Substitutions in a minibinder against a Synechococcus DUF1993 family protein

The starting design is a helical minibinder of 76 residues, modelled against a DUF1993 family protein from an unclassified Synechococcus. Every structure and outcome here comes from computation rather than an assay.

Target sequence: MPVAETSKAAHTFDSRLATLAHLLKLGAERRNEVEADYLSHRLAPDMLPLGTQIVFTCNQPRNFVLWVTGKESDDLNPRVGTLALAEQHIADTRTLLASHLSAESDLPARKHLDFGADLYADLTGRDYLEDFLLPNFYFHLVTTYAILRNLGLPVGKRDYMLHLLPKVQERAS

Starting binder: MNLDYSEKFPELLKKKMPPAQRELFEKMIEDPDYLKKYRKKNAGDKKKRKKFKKILSAISNFFQFFGDEDLLKEEE

Backbone model:
């Protein structure tokens, strides 16, 4: 039986975008700064701010959907100055994924990445998903989590692992 | 066997974003309406907007592989 790779990837992206929305809700409820300052925090001075980390998290599944539908990448604006916009980006990205949750198509065979500076990579579709999109998706998601933790906000590893919560059971003792 | 990618590809590990692309991204971060203004200003020039999309994709891909380290550095 062929593996429904498009559907499997769409489910992974969608469930972790739900985690991102959950983290943002928890953080926003307890923030003590105006939105612009809150979204400007960085884990390190040379890393991207919280708002941009959220956008880059969304860009991976967004570009996944564009790729599987034969369209070129179309990244979101990297500046996010309001929580409403951040929430809208997450919701819009999940809406894009929704039509692919039951897809039975295979991944496209190839992806060409242009890095500028006369650098490029030609990847198989599987390598594009597994070696580029998913690692970057988790990098930005975890960095978002880490910024919230560094700010002292009440998010924990359990919130990051939200997708497993429905599957956890208590042993009868 | 002794495989160390850092020894085999030292130039790639030190690669920096081209200055023009870095400047563009910094403008986009500083001005929340930059992309909206650009798209409105060039709505009638489809070739120019398509070229701009390719540049943005390259900037994003650069961050996704090479990182964002150079945006905040430093003098020389």
């Amino acid at each position: 039986m062929p593996v429904a790779e498009t559907s499997k990837a769409a489910h992974t992206f969608d469930s972790r975008l739900a985690t991102l929305a959950h983290l943002l809700k928890l953080g926003a409820e307890r923030r003590n700064e105006v939105e612009a300052d809150y979204l400007s925090h960085r884990l390190a001075p040379d890393m991207l701010p919280l708002g941009t980390q959220i956008v880059f998290t969304c860009n991976q599944p967004r570009n996944f959907v564009l790729w599987v539908t034969g369209k070129e990448s179309d990244d979101l604006n990297p500046r996010v100055g309001t929580l409403a916009l951040a929430e809208q980006h997450i919701a819009d990205t999940r809406t894009l994924l929704a039509s692919h949750l039951s897809a039975e198509s295979d991944l496209p065979a190839r992806k060409h990445l242009d890095f500028g500076a006369d650098l490029y990579a030609d990847l198989t579709g599987r390598d594009y998903l597994e070696d580029f999109l998913l690692p970057n998706f988790y990098f930005h998601l975890v960095t978002t989590y880490a910024i919230l933790r560094n700010l002292g906000l009440p998010v924990g590893k359990r919130d990051y692992m939200l997708h497993l919560l429905p599957k956890v059971q208590e042993r009868a003792s | 066997m002794n495989l160390d990618y850092s020894e085999k590809f030292p130039e790639l590990l030190k690669k920096k974003m081209p200055p023009a692309q870095r400047e563009l991204f910094e403008k986009m971060i500083e001005d929340p309406d930059y992309l909206k203004k650009y798209r409105k200003k060039n709505a009638g020039d489809k070739k120019k907007r398509k070229k701009f999309k390719k540049i943005l994709s390259a900037i994003s891909n650069f961050f996704q592989f090479f990182g964002d380290e150079d945006l905040l550095k430093e003098e020389e």

The binder's fourth helix sits centrally, with F63 against target L48 and F56, Q64 reaching target N136 and H140, and F65 and F66 against target F115. The second helix and the residues after it follow the target's D74–R79 loop, while the fifth helix meets its P45–L48 loop. This design is the first lead, and all substitutions are in the binder.

F63W/L72K enlarges the ring lying on target L48 and F56 and replaces the leucine on target P45 and D46. The variant is predicted to stick about as well as the current lead, which stays. W63 keeps both partners, suggesting room for a larger aromatic, while K72 only grazes target D46.

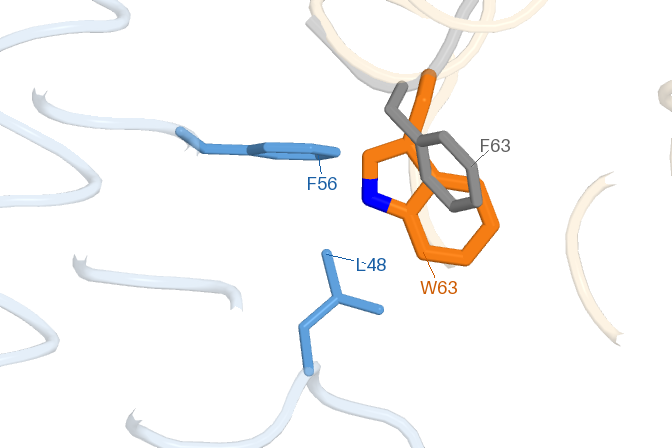
F63W beside target L48 and F56, with the old side chain gray, the new one orange and target residues blue. Only one of the repeated predictions is pictured each time, with dashes for its possible hydrogen bonds; the text counts only contacts that most of the models share.

F65Y/L72W adds a hydroxyl to the ring on target F115 and enlarges the residue on target P45 and D46. In the model it underperforms the current lead and is dropped. No reliable pose emerges, so contacts cannot explain the loss.

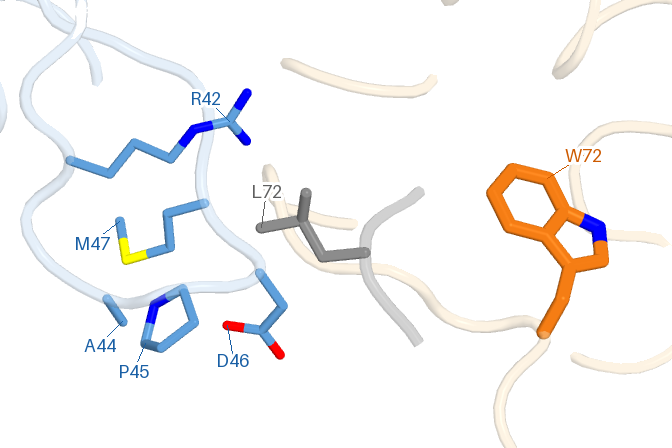
L72W overlaid on the earlier pose, near target P45, D46 and M47.

L35Y/A58H changes a leucine against target N77 and an alanine skimming target D114–G116. Predicted affinity seems intact, and the lead stands. Y35 keeps its partner and H58 presses against target D114 and G116, but binder L12 leaves target L119, so gains and losses may cancel.

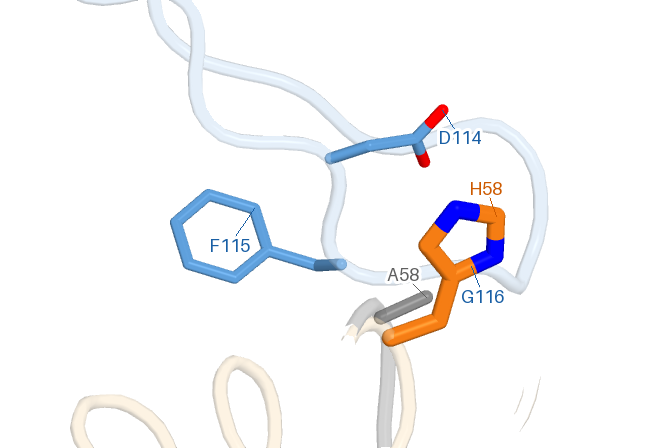
A58H beside target D114, F115 and G116.

S60N/L72E replaces a serine hydrogen-bonded to target D75 and the leucine on target P45 and D46. Computed affinity is reduced, and the pair is discarded. The pose is uncertain; asparagine may crowd the serine's site, or glutamate may repel target D46.

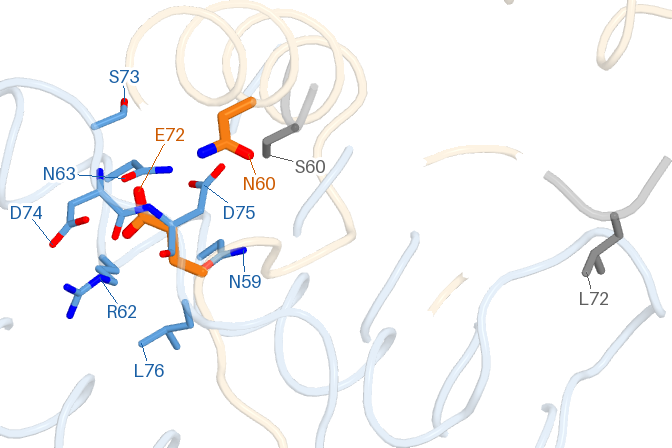
S60N/L72E overlaid on the earlier pose, with target N59, D74 and D75.

R39K swaps the arginine that forms a salt bridge with target D74. This binder is expected to hold about as well as the current lead, which is retained. K39 makes no lasting contact, but binder K53 picks up target D74, plausibly compensating.

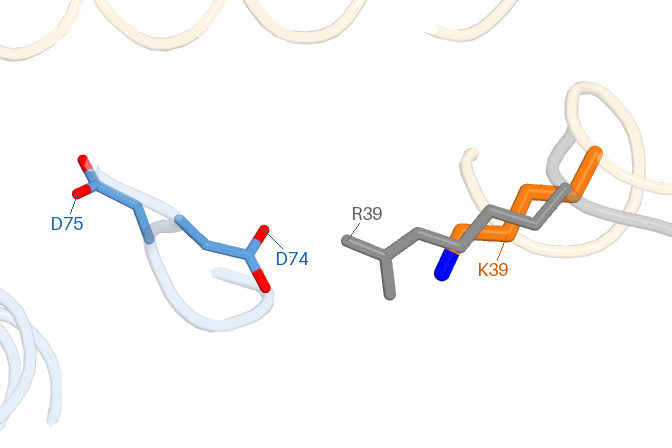
R39K near target D74 and D75.

L35V/F65I puts beta-branched side chains at positions touching target N77 and F115, respectively. The variant outperforms the current lead in predicted binding and replaces it. V35 stays on target N77, I65 touches target F132 as well as F115, and binder L56 gains target D75. Isoleucine may fit better between the two rings, though neither substitution is tested alone.

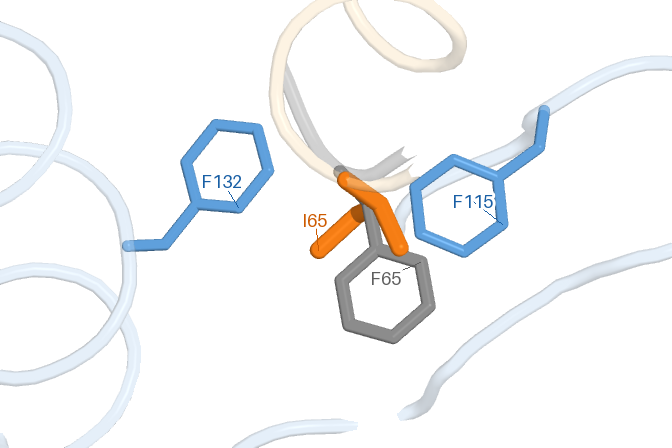
F65I beside target F115 and F132.

M28N/Q64S alters the methionine on target P78 and the glutamine that touches target F132 and hydrogen-bonds with N136 and H140. It seems to diminish predicted affinity sharply and is dropped. The model finds no dependable pose. Asparagine may be too polar for the proline ring, or serine too short to reach target H140.

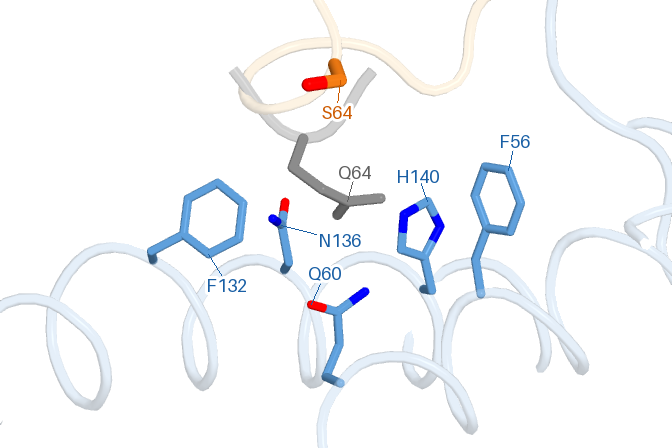
Q64S among target Q60, F132, N136 and H140.

M28D/E30D places aspartate at the contact with target P78 and shortens a glutamate that brushes target R79. Modelled affinity is greatly reduced, so the lead stays. The binder cannot be placed reliably, but trading a nonpolar contact for a charge is a plausible cost.

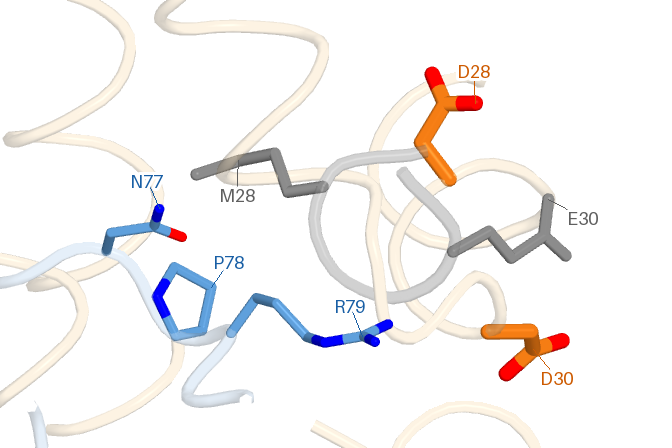
M28D/E30D overlaid on the earlier pose, near target N77, P78 and R79.

P32S/N61E changes a proline resting on target R79 and an asparagine that touches target F115 and hydrogen-bonds to the D114 backbone. The variant is predicted to stick far worse than the current lead and is set aside. Its pose is unresolved. Serine may loosen the binder's loop, and a glutamate side chain cannot donate a hydrogen bond as asparagine can.

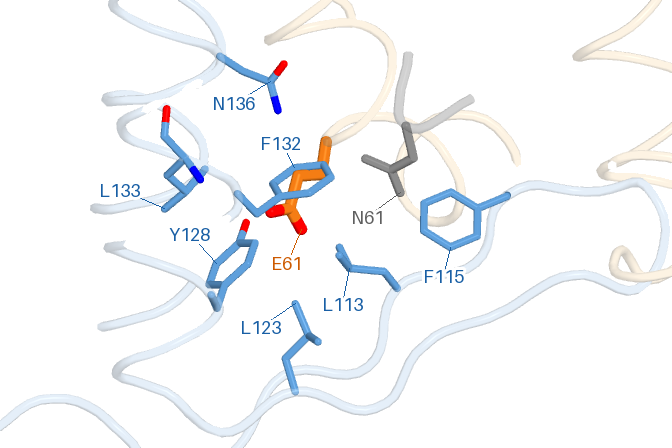
N61E overlaid on the earlier pose, near target L113, F115 and F132.

E30D/P32H changes two neighbours of target R79, the glutamate that skims it and the proline that lies against it. In computed binding it falls far below the current lead and is not kept. No clear pose forms; losing proline's backbone constraint is one possible cause.

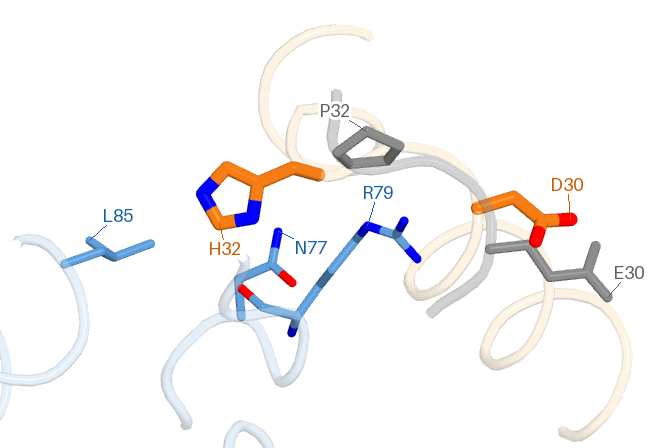
E30D/P32H with target N77, R79 and L85.

N61G/F63A trims away the amide at target D114 and F115 and the ring on target L48 and F56. This seems to diminish modelled affinity, and the lead holds. G61 and A63 scarcely reach the target, and binder Q64 loses its hydrogen bonds to target N136 and H140. The larger side chains probably help seat the helix.

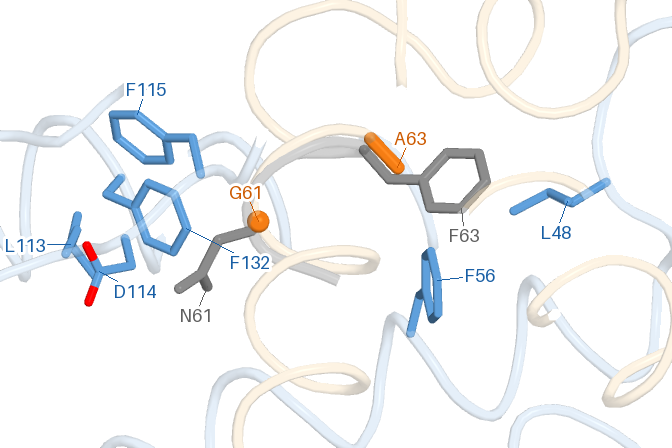
N61G/F63A with target L48, F56, D114 and F115.

P18V/Q21M replaces a loop proline on target A117 and a glutamine just touching target G116. Predicted affinity is much reduced, and both are discarded. With no trustworthy pose, the contacts offer no explanation.

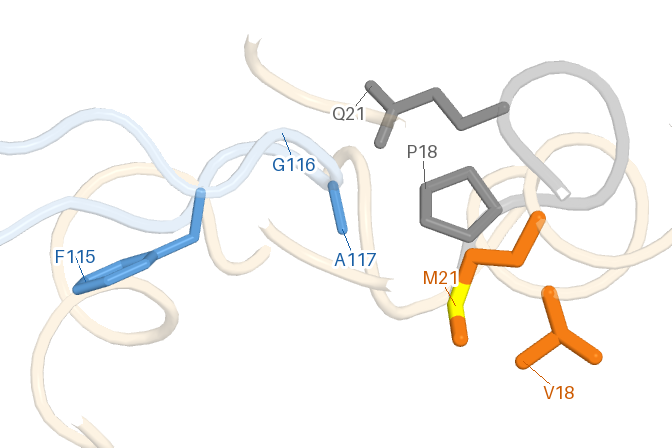
P18V/Q21M overlaid on the earlier pose, near target F115, G116 and A117.

Q64N removes one methylene from the residue meeting target F132, N136 and H140. This binder is predicted to stick better than the current lead and takes its place. N64 keeps the same contacts, while binder A58 gains target F115 and binder E69 loses its packing against target D46. A shorter amide may let the helix settle closer while preserving the hydrogen bond to target H140.

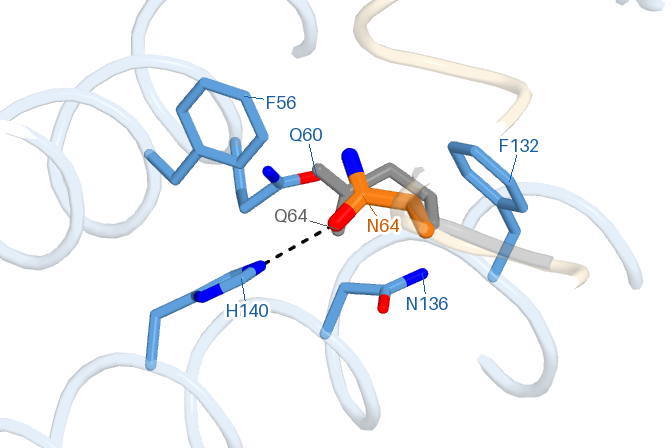
Q64N among target F132, N136 and H140.

E30A/L56V shrinks the glutamate grazing target R79 and the leucine on target D75 and P78. The variant outperforms the current lead in the model and is carried forward. A30 makes a backbone hydrogen bond to target R79, and V56 keeps target D75. Binder P32 and D68 gain target G81 and L48, respectively, and binder R39 takes the salt bridge with target D74 from binder K53. Either smaller side chain could allow a closer fit.

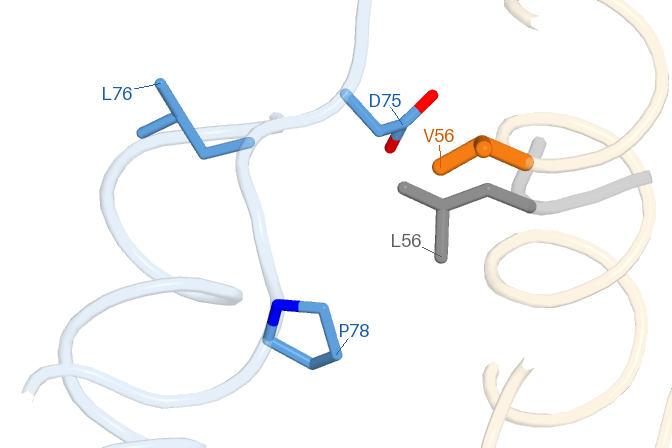
L56V beside target D75, L76 and P78.

I29M/E69Q changes an isoleucine that touches target P78 and bonds through its backbone to R79, plus a glutamate against target D46. It seems to enhance predicted affinity and becomes the current lead. M29 adds packing against target P49 and R79, while Q69 stays on target D46 without the earlier backbone hydrogen bond. Methionine's reach, relief of like-charge repulsion, or both may account for the gain.

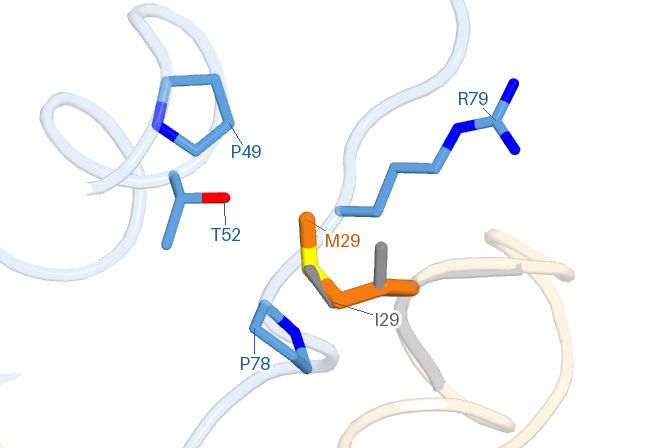
I29M among target P49, T52, P78 and R79.

R39K/K51E swaps the arginine paired with target D74 and reverses the charge of a lysine with no stable target contact. Computed affinity is sharply reduced, and the pair is dropped. The pose is unreliable. R39K alone is tolerated in the starting design, so suspicion falls on K51E, the combination, or a greater reliance on R39 in this lead.

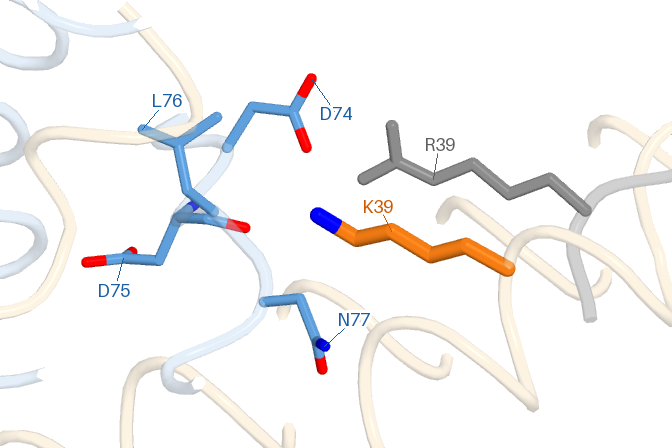
R39K overlaid on the earlier pose, near target D74, D75 and N77.

D33G/D68S replaces one aspartate brushing target N77 and another that touches target M47 and L48 and bonds to the latter's backbone. The variant is expected to stick about as well as the current lead, which stays. G33 has no steady partner, and binder D31 and P32 lose their backbone bonds to target N77. S68 keeps target L48 and bonds to the target D46 backbone, perhaps offsetting the losses.

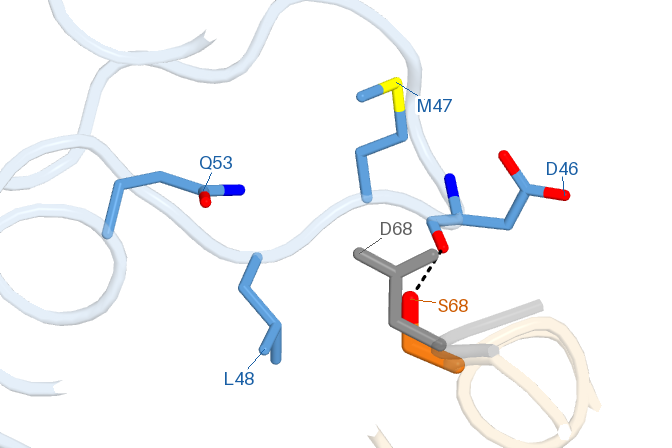
D68S beside target D46, M47 and L48.

A30D/K50H changes the alanine whose backbone bonds to target R79 and a lysine in slight contact with target E72. It roughly matches the current lead in predicted binding and is not adopted. Both contacts persist, as might be expected of a backbone bond and a peripheral site. Tolerance of D30 here suggests that the earlier E30D losses owe more to M28D and P32H, although the background differs.

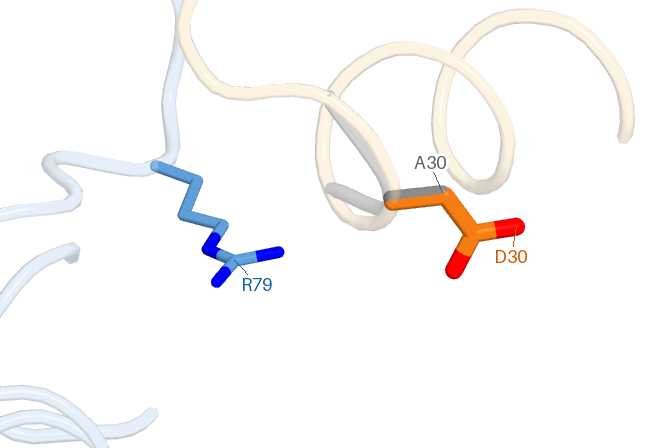
A30D beside target R79.

The best design overall carries I29M/E30A/L35V/L56V/Q64N/F65I/E69Q. It is predicted to bind far better than the start, with a confidently modelled interface.

Final binder: MNLDYSEKFPELLKKKMPPAQRELFEKMMADPDYVKKYRKKNAGDKKKRKKFKKIVSAISNFFNIFGDQDLLKEEE

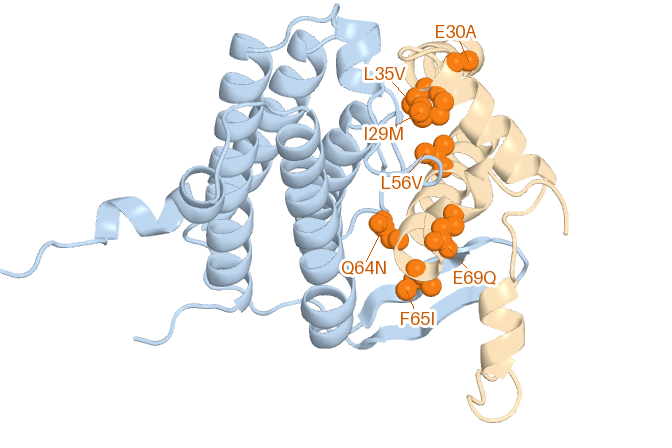
The final complex, with the target pale blue, the binder pale orange and side chains that differ from the start as orange spheres.

The predictions favor a fourth helix that combines nonpolar packing with compact hydrogen-bonding groups. That means an aromatic at binder position 63 for target L48 and F56, I65 against target F115 and F132, and F66 against target F115 and L119. Among these, binder S60 bonds to target D75, N61 to the target D114 backbone, and N64 to target H140. The short amide at 64 is the only gain traced to a single substitution.

Along the target's D74–G81 loop, the favored binder has methionines at 28 and 29, proline at 32, valines at 35 and 56, and a positive partner for target D74. Binder position 30 works through its backbone and accepts alanine or aspartate, while neutral Q69 sits well against target D46. The predictions disfavor variants that make binder position 28 polar, replace P18 or P32, put glutamate at 51 or 61, cut 64 down to serine, or strip 61 and 63 together, as well as F65Y/L72W and S60N/L72E. These losses all come from paired substitutions, so the blame on any one residue remains an inference.